Mutational analysis of a minibinder against an actinomycete transcriptional regulator

The target is a transcriptional regulator from Actinomycetes, or possibly one domain of it: MTETPTSSDTGSAHGGPPMKPLTAAKKLAIYLPAAPAEFRETPLSHDAFVALQKDPPEWLRTLWREGPHPRPEVARRLGVTIAALKRNDLDRPLTSEEISRLLAAPPEWLTAERRQFAEQKGAAAADDADTGDSTPDDGPGAAAAAGR

The starting design is a minibinder of 73 residues: SKRRLIRGIRRAIRLLERVQSGPWYRNDPELRRLRRDLRRLLRRVEAGPVTRRILRRWEDLDATAEDDYGDDD

Predicted complex (target, then binder):
């Protein structure tokens, strides 16, 4: 039986057309305007994107370390939602240093937004619990019968 | 209004379903979680009154859906 090298279109089978720069930037959690011109202007194949993640160049490592970070990454690092940034006129990219200063001396709005975000996460977790699909474990020992 | 909110939530769900069926996000766990959260929110809106907590949750989910997955093509 001869193994077929690829059963479908190589460039399309794994991800269709090349990944647009903004899509790639979103998946990498980087602020596209701060990336090098060739990254900003060149669509990436899926394989090129995977290679970029596995062996990130220095410009990418620098953006991850220092920013400026895009809104979703700013929100994640501050522990708030993207909407919280918009509500509080912080709807712009921030560097890691700016984020660190905010966390070290949080203004009142940030403290309030972080509290509300944590409450929303707690409520969502509670909504996930006991939706009527809990299944009792039939016995932890049955799976351990294989031994070593 | 409640009707407009429901239409907005359903539109966001359809956006994410289209994105997930595409080539780049088929196995994205954050997208799956966001779709689940939007469906859960839709059920709450359909089942009861629209509260301030519901509207704030909608604002948060809508901003995330647009920023992470919105049409940039």
């Amino acid at each position: 039986m001869t193994e077929t090298p690829t059963s479908s279109d190589t460039g399309s089978a794994h991800g269709g057309p090349p990944m647009k720069p903004l899509t790639a930037a979103k998946k990498l959690a980087i602020y596209l305007p701060a990336a090098p011109a060739e990254f900003r202007e060149t669509p990436l194949s899926h394989d090129a994107f995977v290679a970029l993640q596995k062996d990130p160049p220095e410009w990418l490592r620098t953006l991850w370390r220092e920013g400026p970070h895009p809104r979703p990454e700013v929100a994640r690092r501050l522990g708030v939602t993207i909407a919280a940034l918009k509500r509080n006129d912080l709807d712009r990219p921030l560097t890691s240093e700016e984020i660190s200063r905010l966390l070290a001396a949080p203004p009142e709005w940030l403290t309030a937004e972080r509290r509300q975000f944590a409450e929303q996460k707690g409520a969502a977790a509670a909504d996930d619990a006991d939706t009527g699909d809990s299944t009792p474990d039939d016995g932890p020992g049955a799976a351990a019968a294989a031994g070593r | 209004s409640k009707r407009r909110l429901i239409r907005g939530i359903r539109r966001a769900i359809r956006l994410l379903e289209r994105v997930q069926s595409g080539p780049w996000y088929r196995n994205d766990p954050e997208l799956r979680r966001l779709r689940r959260d939007l469906r859960r929110l839709l059920r709450r809106v359909e089942a009861g009154p629209v509260t301030r907590r519901i509207l704030r949750r909608w604002e948060d989910l809508d901003a995330t859906a647009e920023d992470d997955y919105g049409d940039d093509d």

Binding has not been measured, and all structures and effects described here are computed predictions.

The first variant of the binder, R40A/A63L, is expected to reduce affinity sharply. In the starting design, which serves as the baseline, R40 in helix 2 forms a salt bridge with target D128, and A63 in helix 3 rests against target I82 and A83. The variant cannot be placed reliably on the target, perhaps through lost charge, crowding by leucine, or both.

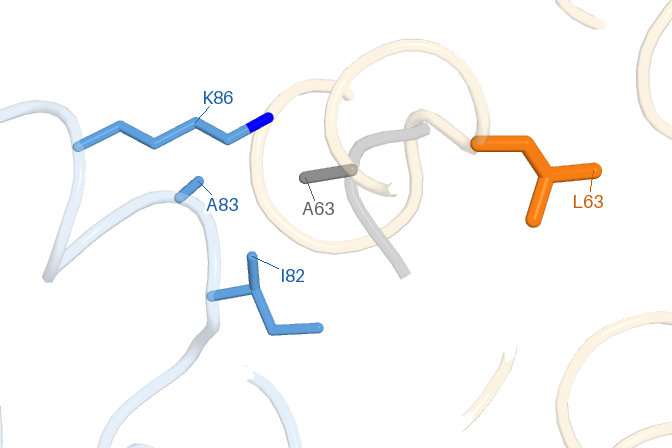
A63L overlaid on the baseline pose, with the old side chain in gray, the new in orange, and target I82, A83 and K86 in blue. Here and below, any dashes link polar atoms that lie close in one sampled model; the text goes by what most predictions agree on, which may be fewer bonds.

W24Y/R44Y is expected to be a much weaker binder. The baseline's loop residue W24 lies against target G15, P17, P18, M19, T23 and H46, while R44 in helix 2 pairs with target D127. The mutations shrink the ring and remove a charge, but without a dependable pose neither can be singled out.

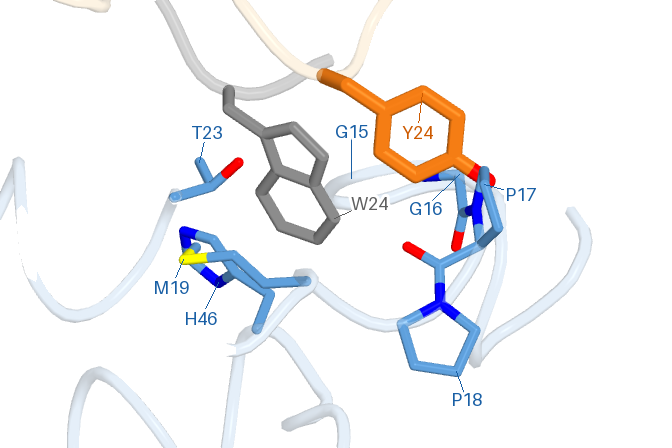
W24Y superimposed on the baseline pose, near target P17, P18, M19 and H46.

R52A/D62Y is predicted to be tolerated, with no real change, and is not carried forward. Neither helix 3 position keeps a steady contact with the target before or after mutation, which probably explains the indifference.

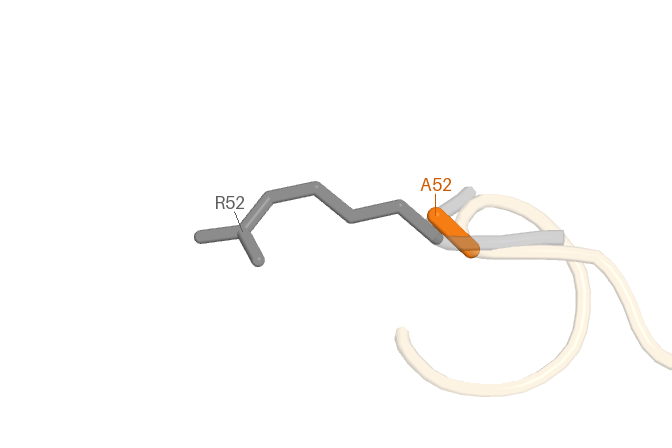
R52A, with no target residue near enough to be drawn.

For D60N/D73T, the prediction is reduced affinity. Binder D60 in helix 3 forms hydrogen bonds with target T81 and Q120 and a salt bridge with target R87. Asparagine, similar in shape but neutral, retains only the T81 contacts. Because the binder's terminal residue 73 stays unengaged, D60N is the likelier cause.

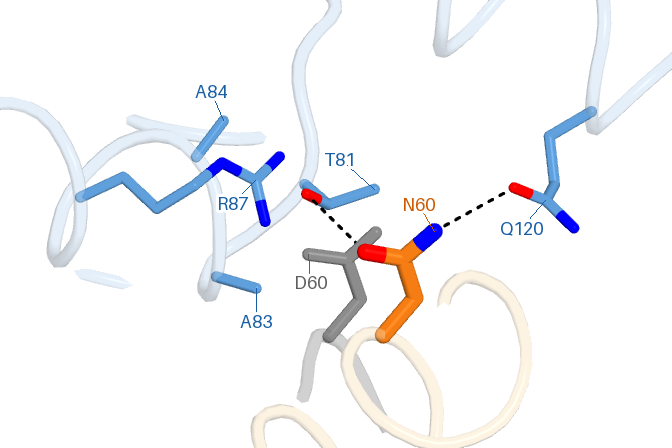
D60N among target T81, R87 and Q120.

W24T/R40V is predicted to be damaging. Threonine keeps the loop's backbone hydrogen bond to target K27 and leans on that residue, but leaves the proline-rich patch uncovered. Valine loses the contacts with target D127 and D128. Either loss could account for the result.

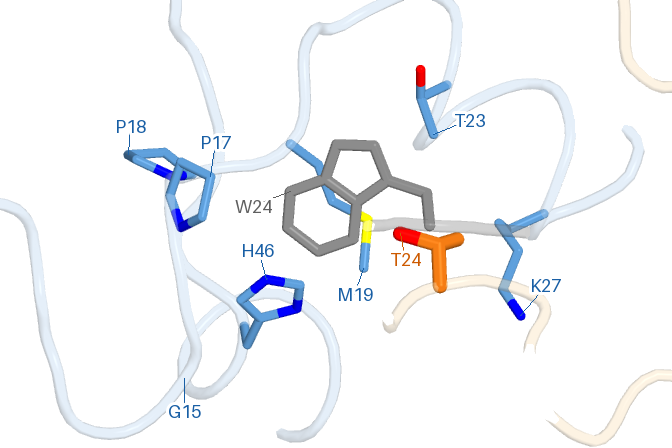
W24T beside target P17, P18, M19 and K27.

A large drop in affinity is expected from Y25E/D60N. In the baseline, loop residue Y25 lies against target T23 and K27. The variant yields no trustworthy pose, but it fares worse than D60N/D73T, suggesting that exchanging this ring for a carboxylate adds a cost of its own.

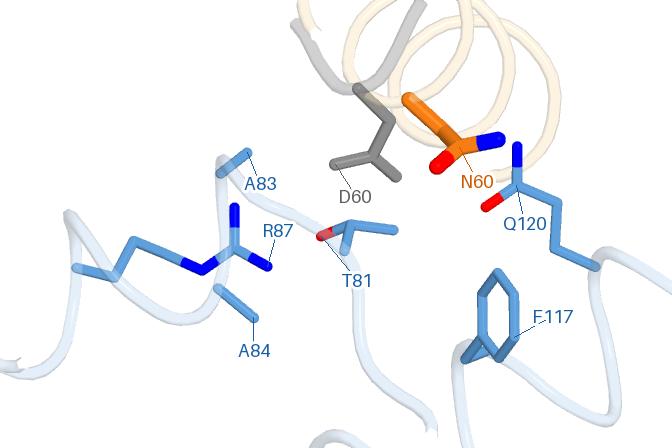
D60N with target T81, R87, F117 and Q120.

L31V/R53A is expected to be a weaker binder. Binder position 31 in helix 2 has no lasting target contact with either side chain, and R53 in helix 3 only grazes target E119, which alanine does not reach. These contacts do little to explain the decline.

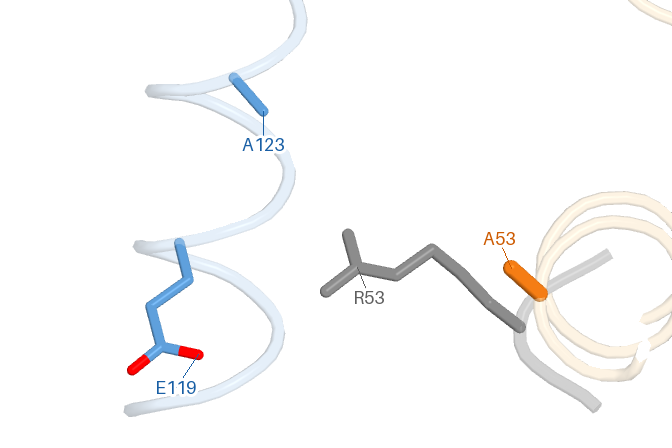
R53A near target E119 and A123.

D60W/A63M is predicted to be severely damaging. Tryptophan removes the carboxylate that pairs with target R87, and methionine adds bulk one helical turn away, facing target I82 and A83. No reliable pose emerges, possibly because two large side chains keep helix 3 from seating.

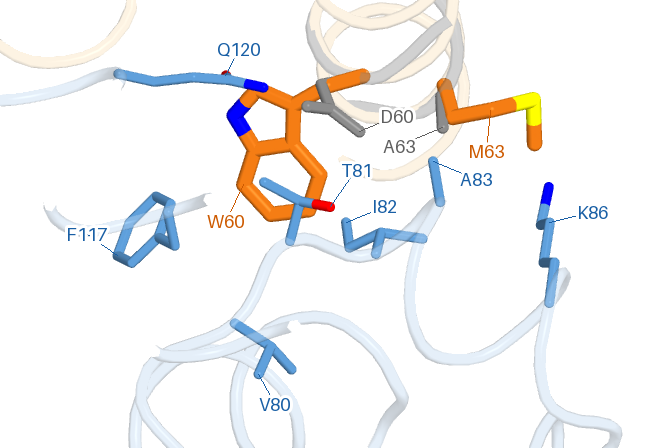
D60W/A63M laid over the baseline pose, with target T81, I82, A83 and Q120.

W24A/D73W is expected to reduce affinity. Alanine merely brushes target T23 and K27, and the new terminal tryptophan finds no steady partner. Binder D67 gains packing against target R71, and binder D71 a salt bridge with target K26, but these apparently cannot make up for the ring lost from the loop.

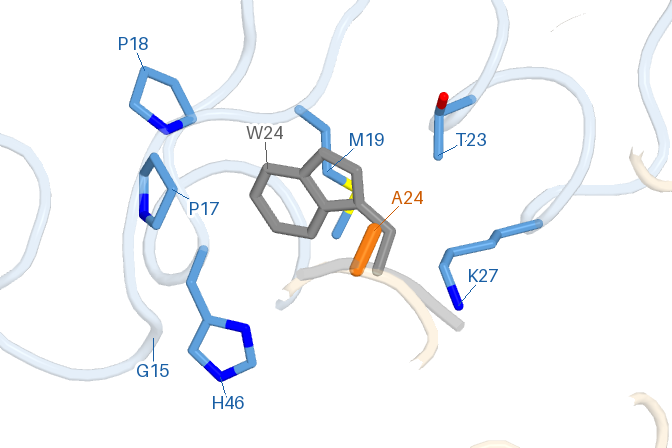
W24A with target P18, M19, T23 and K27.

R40K/D73R is predicted to leave affinity essentially unchanged, so the starting design remains the baseline. Lysine preserves the salt bridge with target D128, though not the packing against target D127. Binder R73 stays free, while binder D71 comes to touch target L22. Positive charge may therefore matter more at position 40 than the shape of arginine.

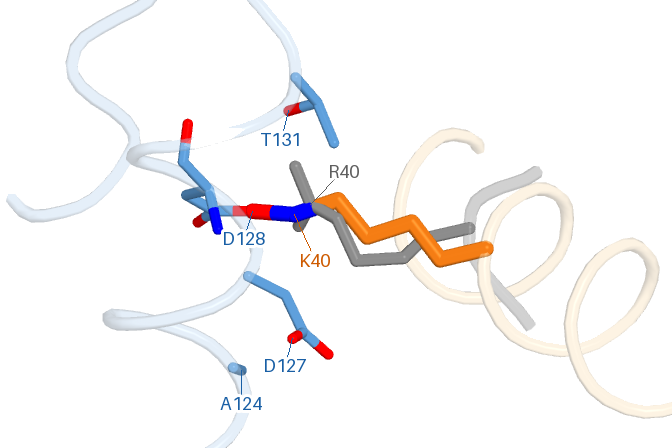
R40K facing target A124, D127, D128 and T131.

R32T/D67E is expected to enhance affinity and becomes the new baseline. In helix 3, D67 already forms a salt bridge with target R71 and touches target I82. Glutamate, longer by one methylene group, keeps both interactions and also packs against target R71 and P72. Binder position 32 in helix 2 makes no steady contact in either form, so the added reach is the more plausible source of the gain.

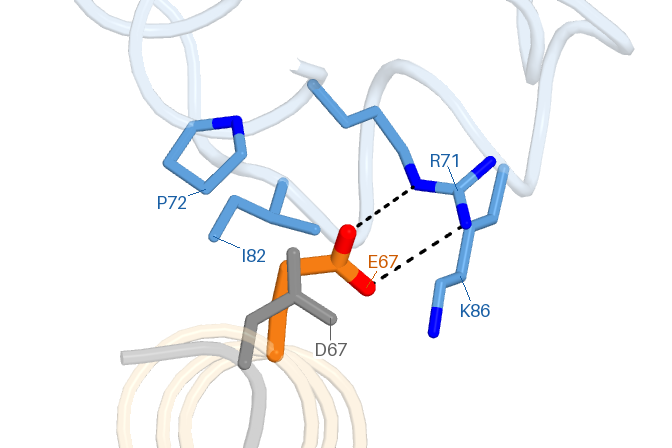
D67E beside target R71, P72, I82 and K86.

Against this baseline, R26E/A63K is expected to be a far weaker binder. The charge reversal affects a loop residue with no regular target partner, whereas lysine puts a long, charged chain where alanine meets target I82 and A83, close to target K86 and R87. Crowding and repulsion are both plausible, although the pose is too uncertain to show either.

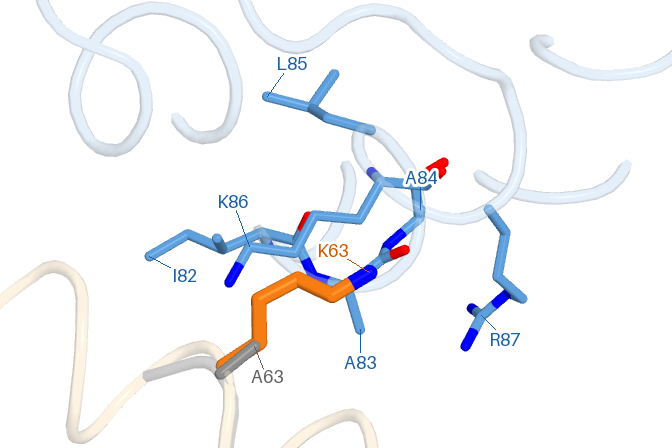
A63K placed on the baseline pose, among target I82, A83, K86 and R87.

R57L/A63G is predicted to be highly damaging. Both sites lie in helix 3, where the baseline's R57 rests against target Q120. Glycine removes the methyl group facing target I82 and A83 and tends to destabilize helices. The variant has no convincing pose, and the contribution of leucine cannot be separated.

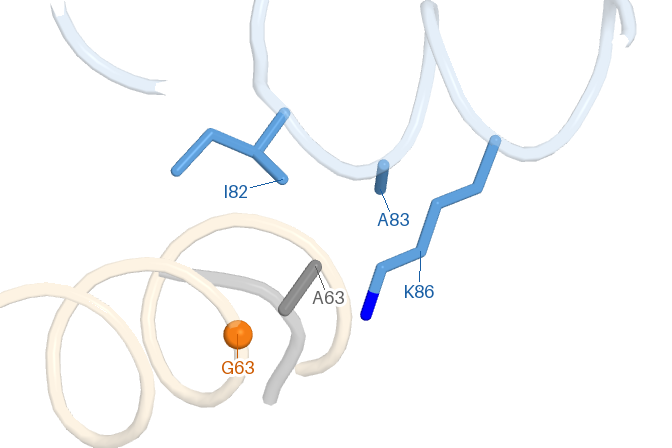
A63G opposite target I82, A83 and K86.

Lower affinity is expected for A63M/D68G. Methionine keeps the contacts with target I82 and A83 and extends to target K86, so a larger residue can be accommodated here. Binder D68 only skims target K26, P72 and I82, and glycine retains just the touch on K26. The cost may come from a strained fit of methionine or from glycine loosening the end of helix 3.

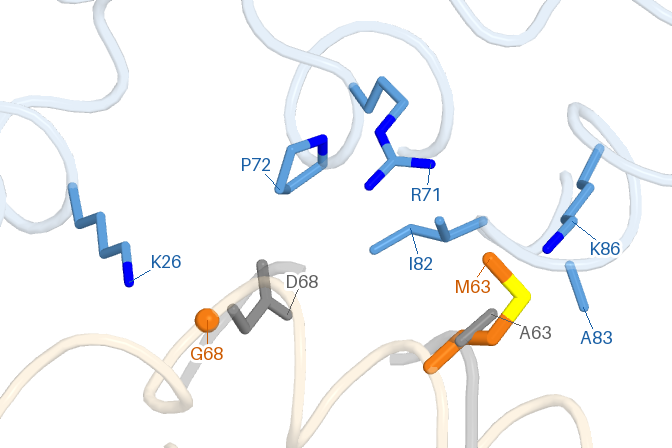
A63M/D68G with target K26, P72, I82, A83 and K86.

E46R/E67D is expected to be a weaker binder. Position 46 in helix 2 remains without a steady contact. Aspartate keeps the salt bridge with target R71 but gives up the packing against R71 and P72. The pose shifts, and added salt bridges, from D67 to target K86 and from binder R56 to target E113, seem not to compensate. This reversal supports a preference for glutamate at position 67.

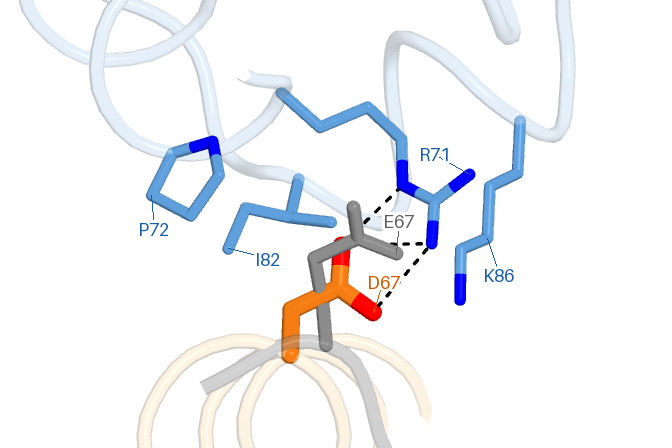
E67D near target R71, P72, I82 and K86.

W24F/D68Y is predicted to be advantageous, and both mutations are kept. In the baseline, W24 touches target P18, M19 and H46. Phenylalanine leaves H46 and covers target P17, P18, M19 and T23, preserving the backbone hydrogen bond to target K27. Y68 has no steady contact. As the pose shifts, binder R56 pairs with target E113 and binder E67 gains a backbone hydrogen bond with target K26. A compact, wholly nonpolar ring may suit the proline-rich patch, which would also fit the poor results with tyrosine, threonine and alanine, but no variant isolates W24F.

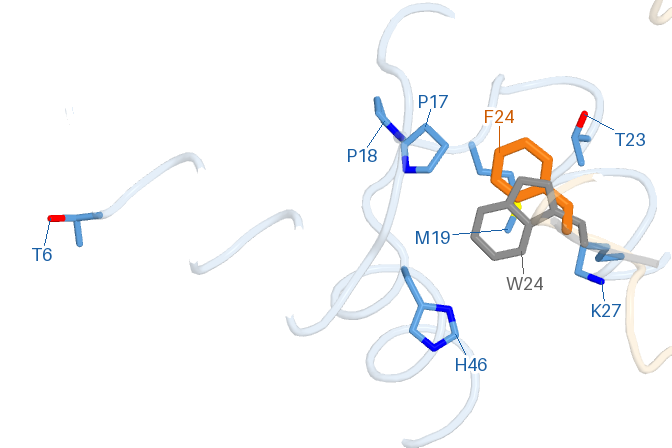
W24F against target P17, P18, M19, T23 and K27.

The best design overall carries W24F/R32T/D67E/D68Y, has a confidently modelled interface, and is expected to be a much stronger binder than the starting design: SKRRLIRGIRRAIRLLERVQSGPFYRNDPELTRLRRDLRRLLRRVEAGPVTRRILRRWEDLDATAEEYYGDDD

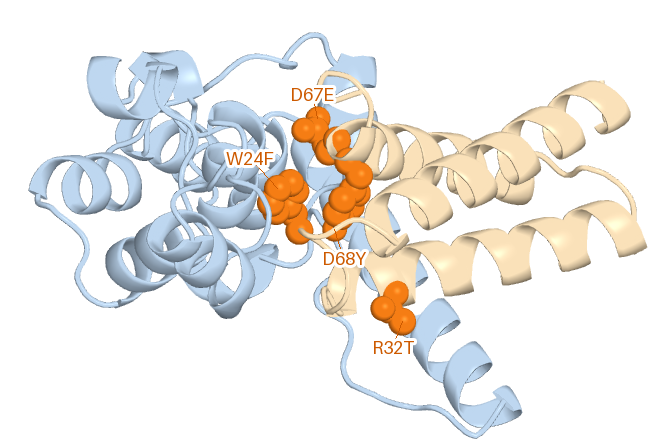
The final complex, with the target in pale blue, the binder in pale orange and the side chains that differ from the start as orange spheres.

The predictions favor a binder that combines an aromatic loop with well-matched charges along its helices, although paired mutations make each single preference an inference. In the loop, they favor phenylalanine at position 24 over target P17, P18 and M19, with Y25 against target T23 and K27. Helix 3 does best with aspartate at 60 for target T81 and R87, alanine at 63 for target I82 and A83, and glutamate at 67 to reach target R71 and P72. Binder R56, R57 and E59 add contacts with target E113, Q120 and R87, respectively. In helix 2, arginine or lysine at 40 complements target D128. The changes the predictions argue against are small residues or tyrosine at 24, an acid at 25, loss of charge at 40 or 60, a shorter acid at 67, and either added bulk or glycine at 63.